# Side-chain edits in a minibinder against a Skermanella hydrogenase expression/formation protein

The site on this hydrogenase expression/formation protein from Skermanella poses a mixed chemical problem. Hydrophobic side chains lie among lysines, arginines and exposed backbone, spread over helices, strands and loops. A partner must cover nonpolar surface while accommodating polar groups that would otherwise bond to water.

Target sequence: MANPVIERLIGIEGCPVVTAENVDEFLALDGMVVLFFTGDPRQRPESNDVAVVLREMSSVFPGQIRVGIVDQAAEESLKPRFGVLVVPTLVYLRQGKFVGLIPRIQDWQVYIEKTRGFLAAA

Starting 78-residue minibinder: PTFDDFLSLLEALIGEALENGMSLEKFKQKFIPIFKDIVKAGATPEEKEKYRLVIKDNLELSDKQIDKLWKDVEAAAN

Predicted starting complex, target first:
Amino acid sequence: MANPVIERLIGIEGCPVVTAENVDEFLALDGMVVLFFTGDPRQRPESNDVAVVLREMSSVFPGQIRVGIVDQAAEESLKPRFGVLVVPTLVYLRQGKFVGLIPRIQDWQVYIEKTRGFLAAA
Amino acid sequence: PTFDDFLSLLEALIGEALENGMSLEKFKQKFIPIFKDIVKAGATPEEKEKYRLVIKDNLELSDKQIDKLWKDVEAAAN
């Protein structure tokens, strides 16, 4: 089975797929953007848990973040640019400027606290 | 070397630290020469802040830990 939660982020929630070709367009969007480096969810099933967190975060931070799903084919080329060492990882940027990242699956409260901190710092 | 090259060197060091359980003190001693080269290359405050945050977030350091590390690293580069 493919990754139904990540597929729903793309197909239903409308999160763009971020590639090496469009990443700069994604970073140019207004406000806070979040790059979701998923890895291969068949080998990293915790990426489904992070995808669930991202869906819940849209309710907590309505209209405050824009999520892009990094295409698996682009991950290795983009990881060094954004300081990503492990997957899954969420990278936060505003107006092309790196704000921070959250590596690995974390407790839900960590995502909320760090996201608030990143939004406040930017 | 470019600032992306320095980021790649930093990422390699962080990866080594995570894989081998490197102490924060040992990480600091290995990072100092990289940071000196970053400063010599004319890194902006924004570029330095990016390196600081990449370290903090990937090593999951507290504010106290990263503040102490960074103070020591900057002192060593002066």

All structures and binding outcomes here are computed predictions, not measurements. In the starting model, binder helix 1 lies against target P80, G83 and L85, while helix 3 runs past target F98 and L101. Each trial makes one edit to the incumbent, the best design so far.

## 1. K50E

K50E, in binder helix 3, sharply reduces predicted binding. The lysine hydrogen-bonds to the backbone of target R81 and rests against target F98, whereas the glutamate variant cannot be placed reliably. A negative charge may be poorly tolerated beside a backbone carbonyl and an aromatic ring. The starting design remains the incumbent.

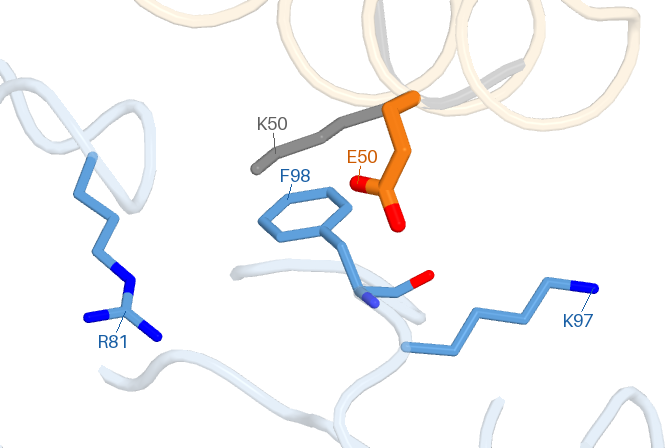
K50E is overlaid on the earlier pose near target R81, K97 and F98, with the old side chain gray, the new one orange and target residues blue. These views use one predicted model apiece and draw its polar contacts as dashes; the description keeps to bonds found in a majority of the models.

## 2. E11L

With E11L in helix 1, predicted binding is greatly improved. The glutamate touches target P80, G83 and L85 and hydrogen-bonds to the G83 backbone. Leucine keeps only the packing against P80 and G83, and binder N58 loses contact with target L85. The gain may come from no longer burying a carboxylate against a largely nonpolar patch. E11L is carried forward.

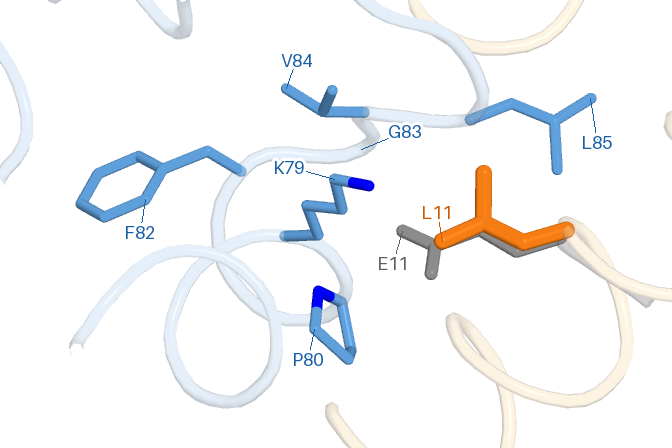
E11L is shown with target P80, G83, V84 and L85.

## 3. K50V

K50V in helix 3 leaves predicted binding essentially unchanged. Valine gives up the hydrogen bond to target R81 but still meets target F98, and binder L11 gains contact with target L85. The bond thus appears dispensable, suggesting that the penalty for K50E comes from the acid itself. The incumbent keeps K50.

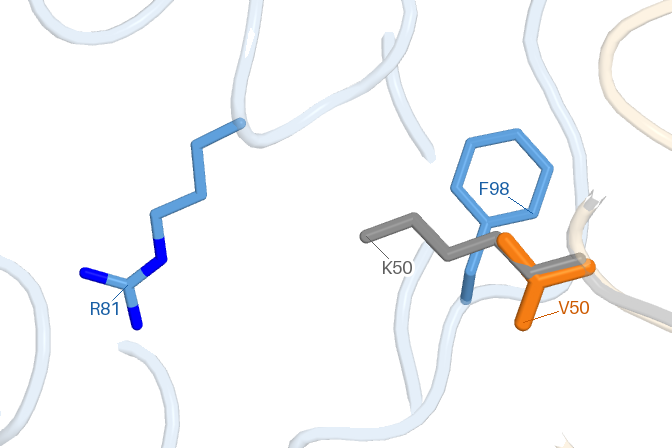
K50V is shown beside target R81 and F98.

## 4. N58H

The helix 3 edit N58H is about as likely to bind as the incumbent, by the model. Histidine preserves the hydrogen bond to the target G83 backbone and the contact with target L101, and adds target L85. Helix 1 contacts rearrange, and binder V54 loses target G83, so gains and losses may cancel. The edit is not retained.

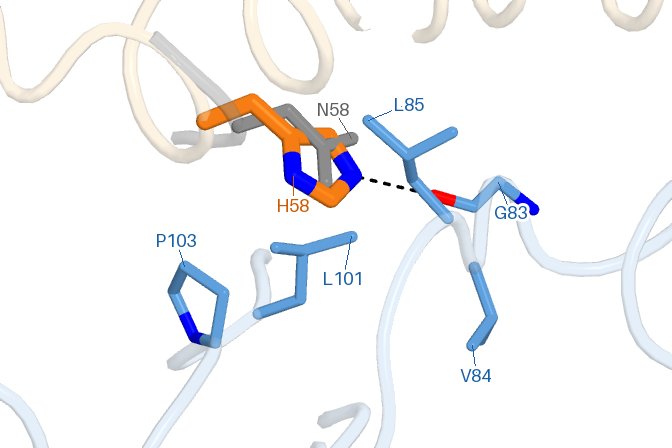
N58H is shown among target G83, L85, L101 and P103.

## 5. V54A

Predicted binding is strongly reduced by V54A in helix 3. Valine spans target G83 and F98, and with alanine the model finds no dependable arrangement of the complex. The branched side chain probably fills a space between the target's loop and strand that a methyl group cannot. V54 stays.

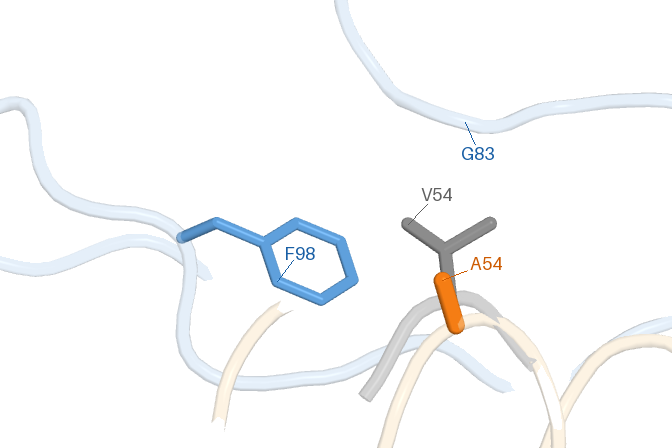
V54A is shown with target G83 and F98.

## 6. E46D

After E46D in helix 3, predicted binding is about the same. Glutamate only grazes target K97, while the shorter aspartate forms a salt bridge with it. Elsewhere, binder L7 gains target P80 and binder E60 loses target P103. The new ion pair may earn little because water competes for both charges. The incumbent stands.

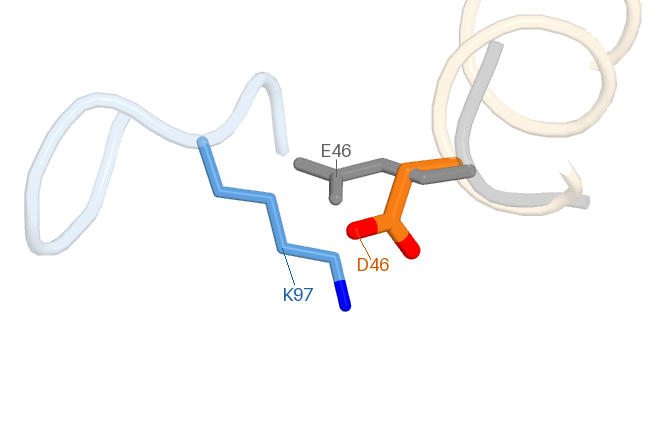
E46D is shown next to target K97.

## 7. N58Y

N58Y in helix 3 makes the design less likely to bind, by the model. Tyrosine keeps asparagine's contacts, adds a hydrogen bond to the target L85 backbone, and lies against target L85 and P103. However, helix 1 contacts shift, with binder I14 losing target L85 and binder L11 losing target P80. The large ring may win its contacts at the expense of that helix. The edit is dropped.

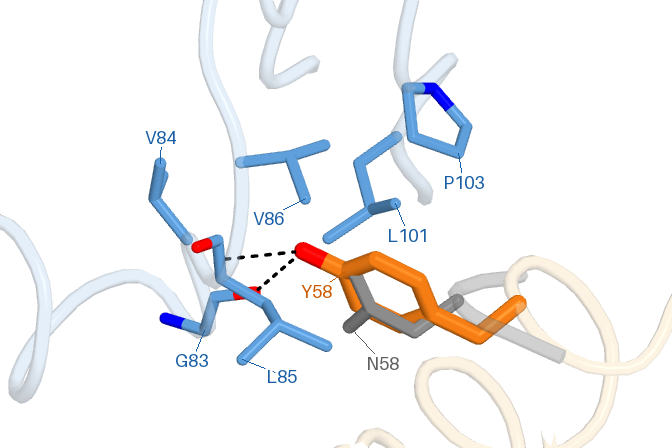
N58Y is shown with target G83, L85, L101 and P103.

## 8. N58E

At the same position, N58E greatly reduces predicted binding. No reliable complex emerges, so the new contacts are unknown. Asparagine, histidine and tyrosine can all donate a hydrogen bond to the target G83 backbone. Charged glutamate cannot, and it plausibly faces a carbonyl oxygen instead. The incumbent keeps N58.

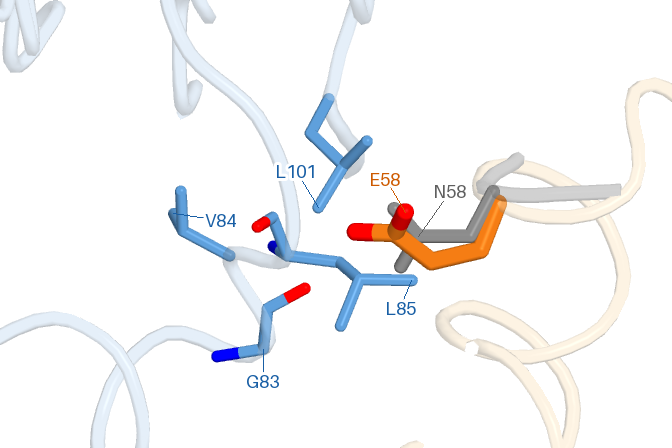
N58E is overlaid on the earlier pose near target G83, V84, L85 and L101.

## 9. L11W

With L11W in helix 1, the model rates the design far less likely to bind. Tryptophan retains leucine's contacts with target P80 and G83, reaches target L85 and hydrogen-bonds to the P80 backbone, while binder L7 loses target R81. These contacts do not explain so large a drop, though the indole may be too bulky here. L11 stays.

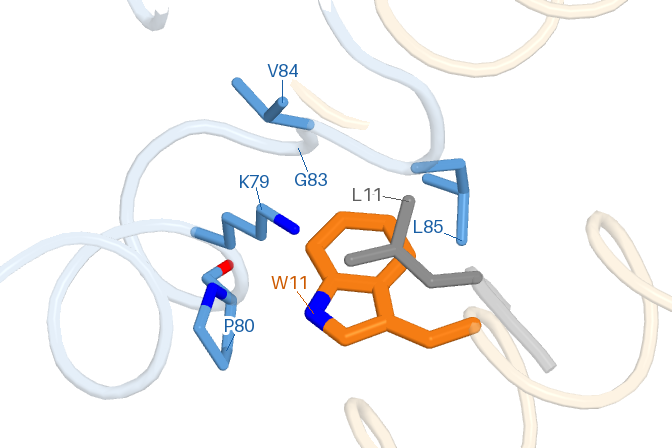
L11W is shown against target P80, G83 and L85.

## 10. D57T

Predicted binding is reduced by D57T in helix 3. Like aspartate, threonine touches target L101 and bonds to its backbone, and it also reaches target G100 and F118. Binder E60 gains a salt bridge with target K114 as well. These apparently favorable changes leave the decline unexplained, and D57 is kept.

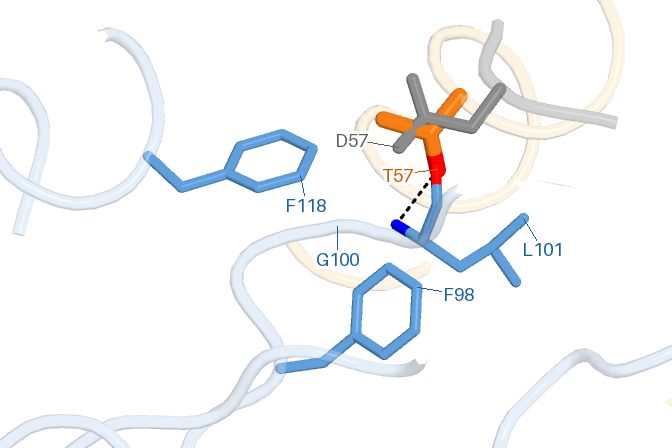
D57T is shown with target F98, G100, L101 and F118.

## 11. L7M

L7M in helix 1 improves predicted binding. Leucine contacts target R81, whereas methionine settles against target P80 and G83. Binder L11 trades P80 for target V84 and L85, binder D4 picks up P80, and binder E60 loses target P103. The flexible, unbranched chain may let helix 1 fit the target loop more closely. The new incumbent carries L7M and E11L.

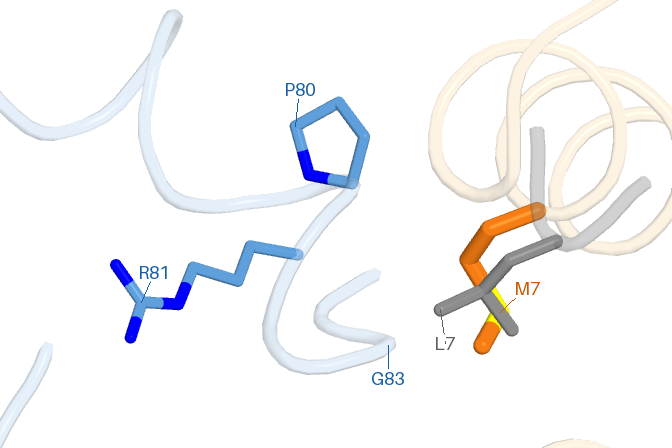
L7M is shown beside target P80, R81 and G83.

## 12. E46D

Applied to the new incumbent, E46D in helix 3 again leaves predicted binding effectively unchanged. This time glutamate rests against target K97 and aspartate hardly reaches it. The salt bridge of trial 6 therefore seems incidental, and E46 remains.

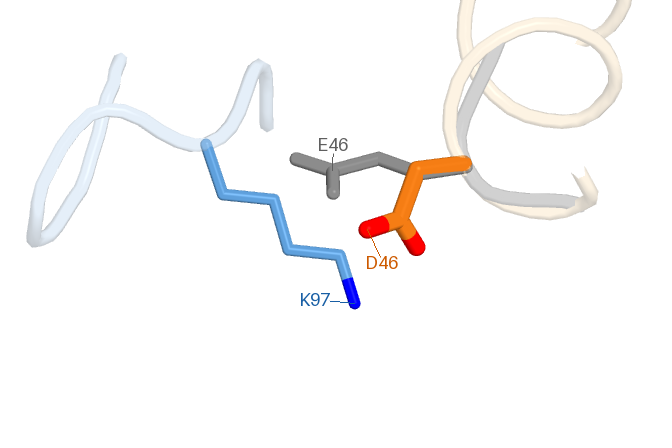
E46D is shown with target K97.

## 13. S8F

S8F in helix 1 reduces predicted binding. Serine makes only marginal contact with target P80, and phenylalanine finds no consistent partner on the target. The edit may simply expose a hydrophobic ring to water, although the contacts establish no cause. It is not kept.

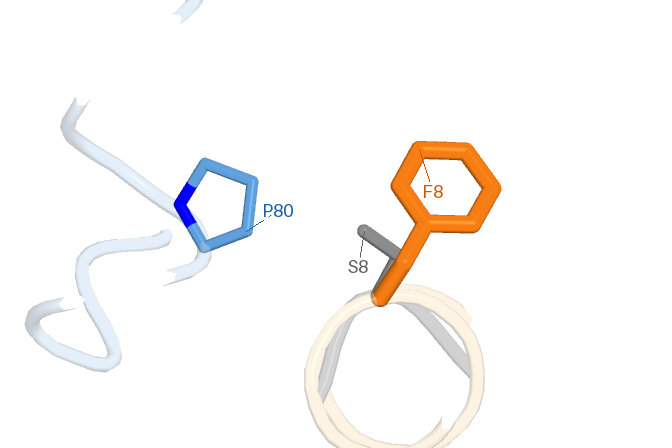
S8F is shown near target P80.

## 14. D4T

Predicted binding holds roughly level with D4T, early in helix 1. Threonine keeps aspartate's contact with target P80 and adds target R81. Neither the negative charge nor the added contact appears to matter much, and the incumbent retains D4.

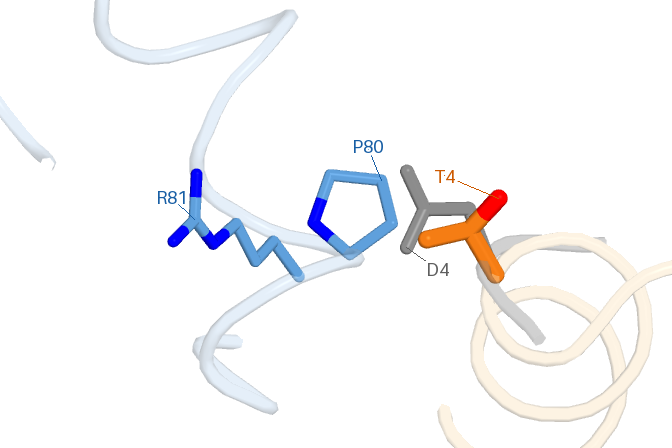
D4T is shown beside target P80 and R81.

## 15. E60Q

E60Q, in the loop after helix 3, makes no appreciable difference to predicted binding. The salt bridge with target R104 becomes a hydrogen bond to the same residue. A neutral amide seems to serve this arginine about as well as a carboxylate. E60 stays.

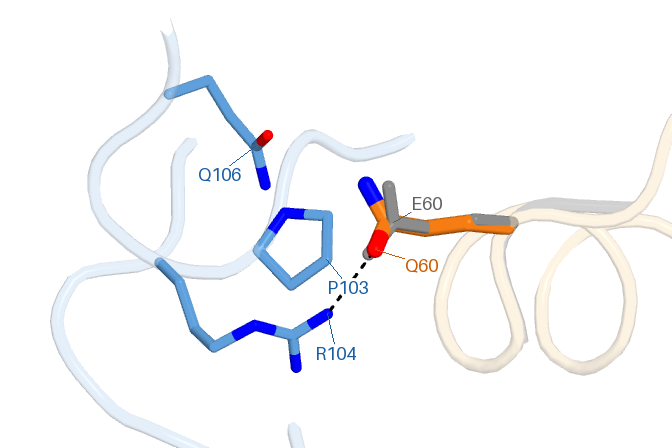
E60Q is shown with target P103, R104 and Q106.

## 16. L18D

The helix 1 edit L18D leaves the design much less likely to bind, by the model. Leucine only brushes target L85 and R104, while aspartate forms a salt bridge with R104, so the direct contacts do not account for the loss. Aspartate is a poor helix former and may disturb the binder's own packing. The edit is discarded.

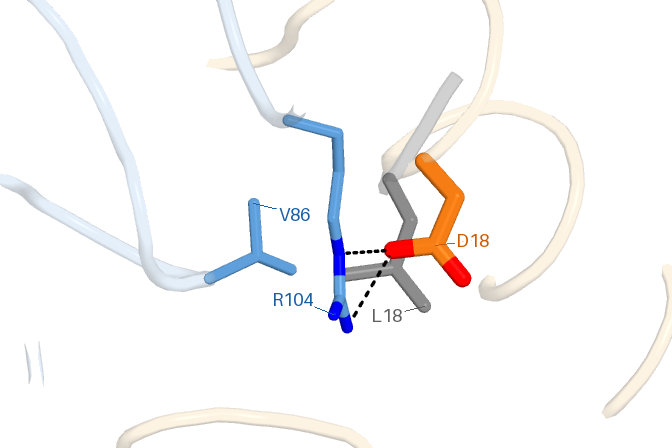
L18D is shown near target V86 and R104, with the old binder overlaid on the new pose.

## 17. L11M

With L11M in helix 1, predicted binding is greatly reduced. Leucine covers target G83, V84 and L85, but methionine holds only G83, and binder D4 loses target P80. Together with the glutamate and tryptophan results, this suggests that the position needs leucine's compact, branched shape as well as its hydrophobicity. L11 is retained.

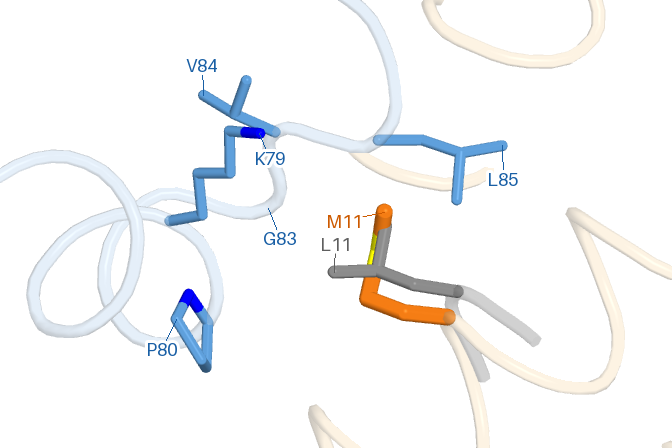
L11M is shown with target P80, G83, V84 and L85.

## Final design

The best design overall is the incumbent from trial 11, which combines L7M and E11L. Its predicted binding is greatly improved over the start, and its interface is modelled with confidence.

Final sequence: PTFDDFMSLLLALIGEALENGMSLEKFKQKFIPIFKDIVKAGATPEEKEKYRLVIKDNLELSDKQIDKLWKDVEAAAN

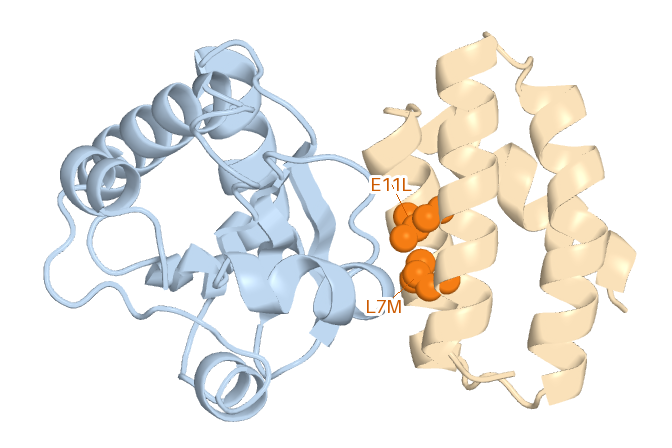
The whole final complex is shown with the target pale blue, the binder pale orange and the side chains changed by L7M and E11L as orange spheres.

## What this target wants from a binder

The predictions favor well-fitted nonpolar side chains along the target stretch from P80 to L85. On binder helix 1, that means methionine at 7 and, above all, leucine at 11, with the untested I14 also touching target L85. On helix 3, they favor valine at 54 between target G83 and F98, lysine or valine at 50 against F98, and aspartate at 57 by the target L101 backbone. Binder position 58 suits a modestly sized hydrogen-bond donor, asparagine or histidine, facing the target G83 backbone. Binder positions 4, 46 and 60 tolerate the polar replacements tried.

The predictions disfavor acids at binder positions 11, 18, 50 and 58, despite the site's basic residues. They also disfavor large aromatic rings at 8, 11 and 58, methionine at 11, alanine at 54 and threonine at 57. Added contacts or salt bridges alone are a poor guide to predicted binding here, and side-chain shape and the placement of charge appear to matter more.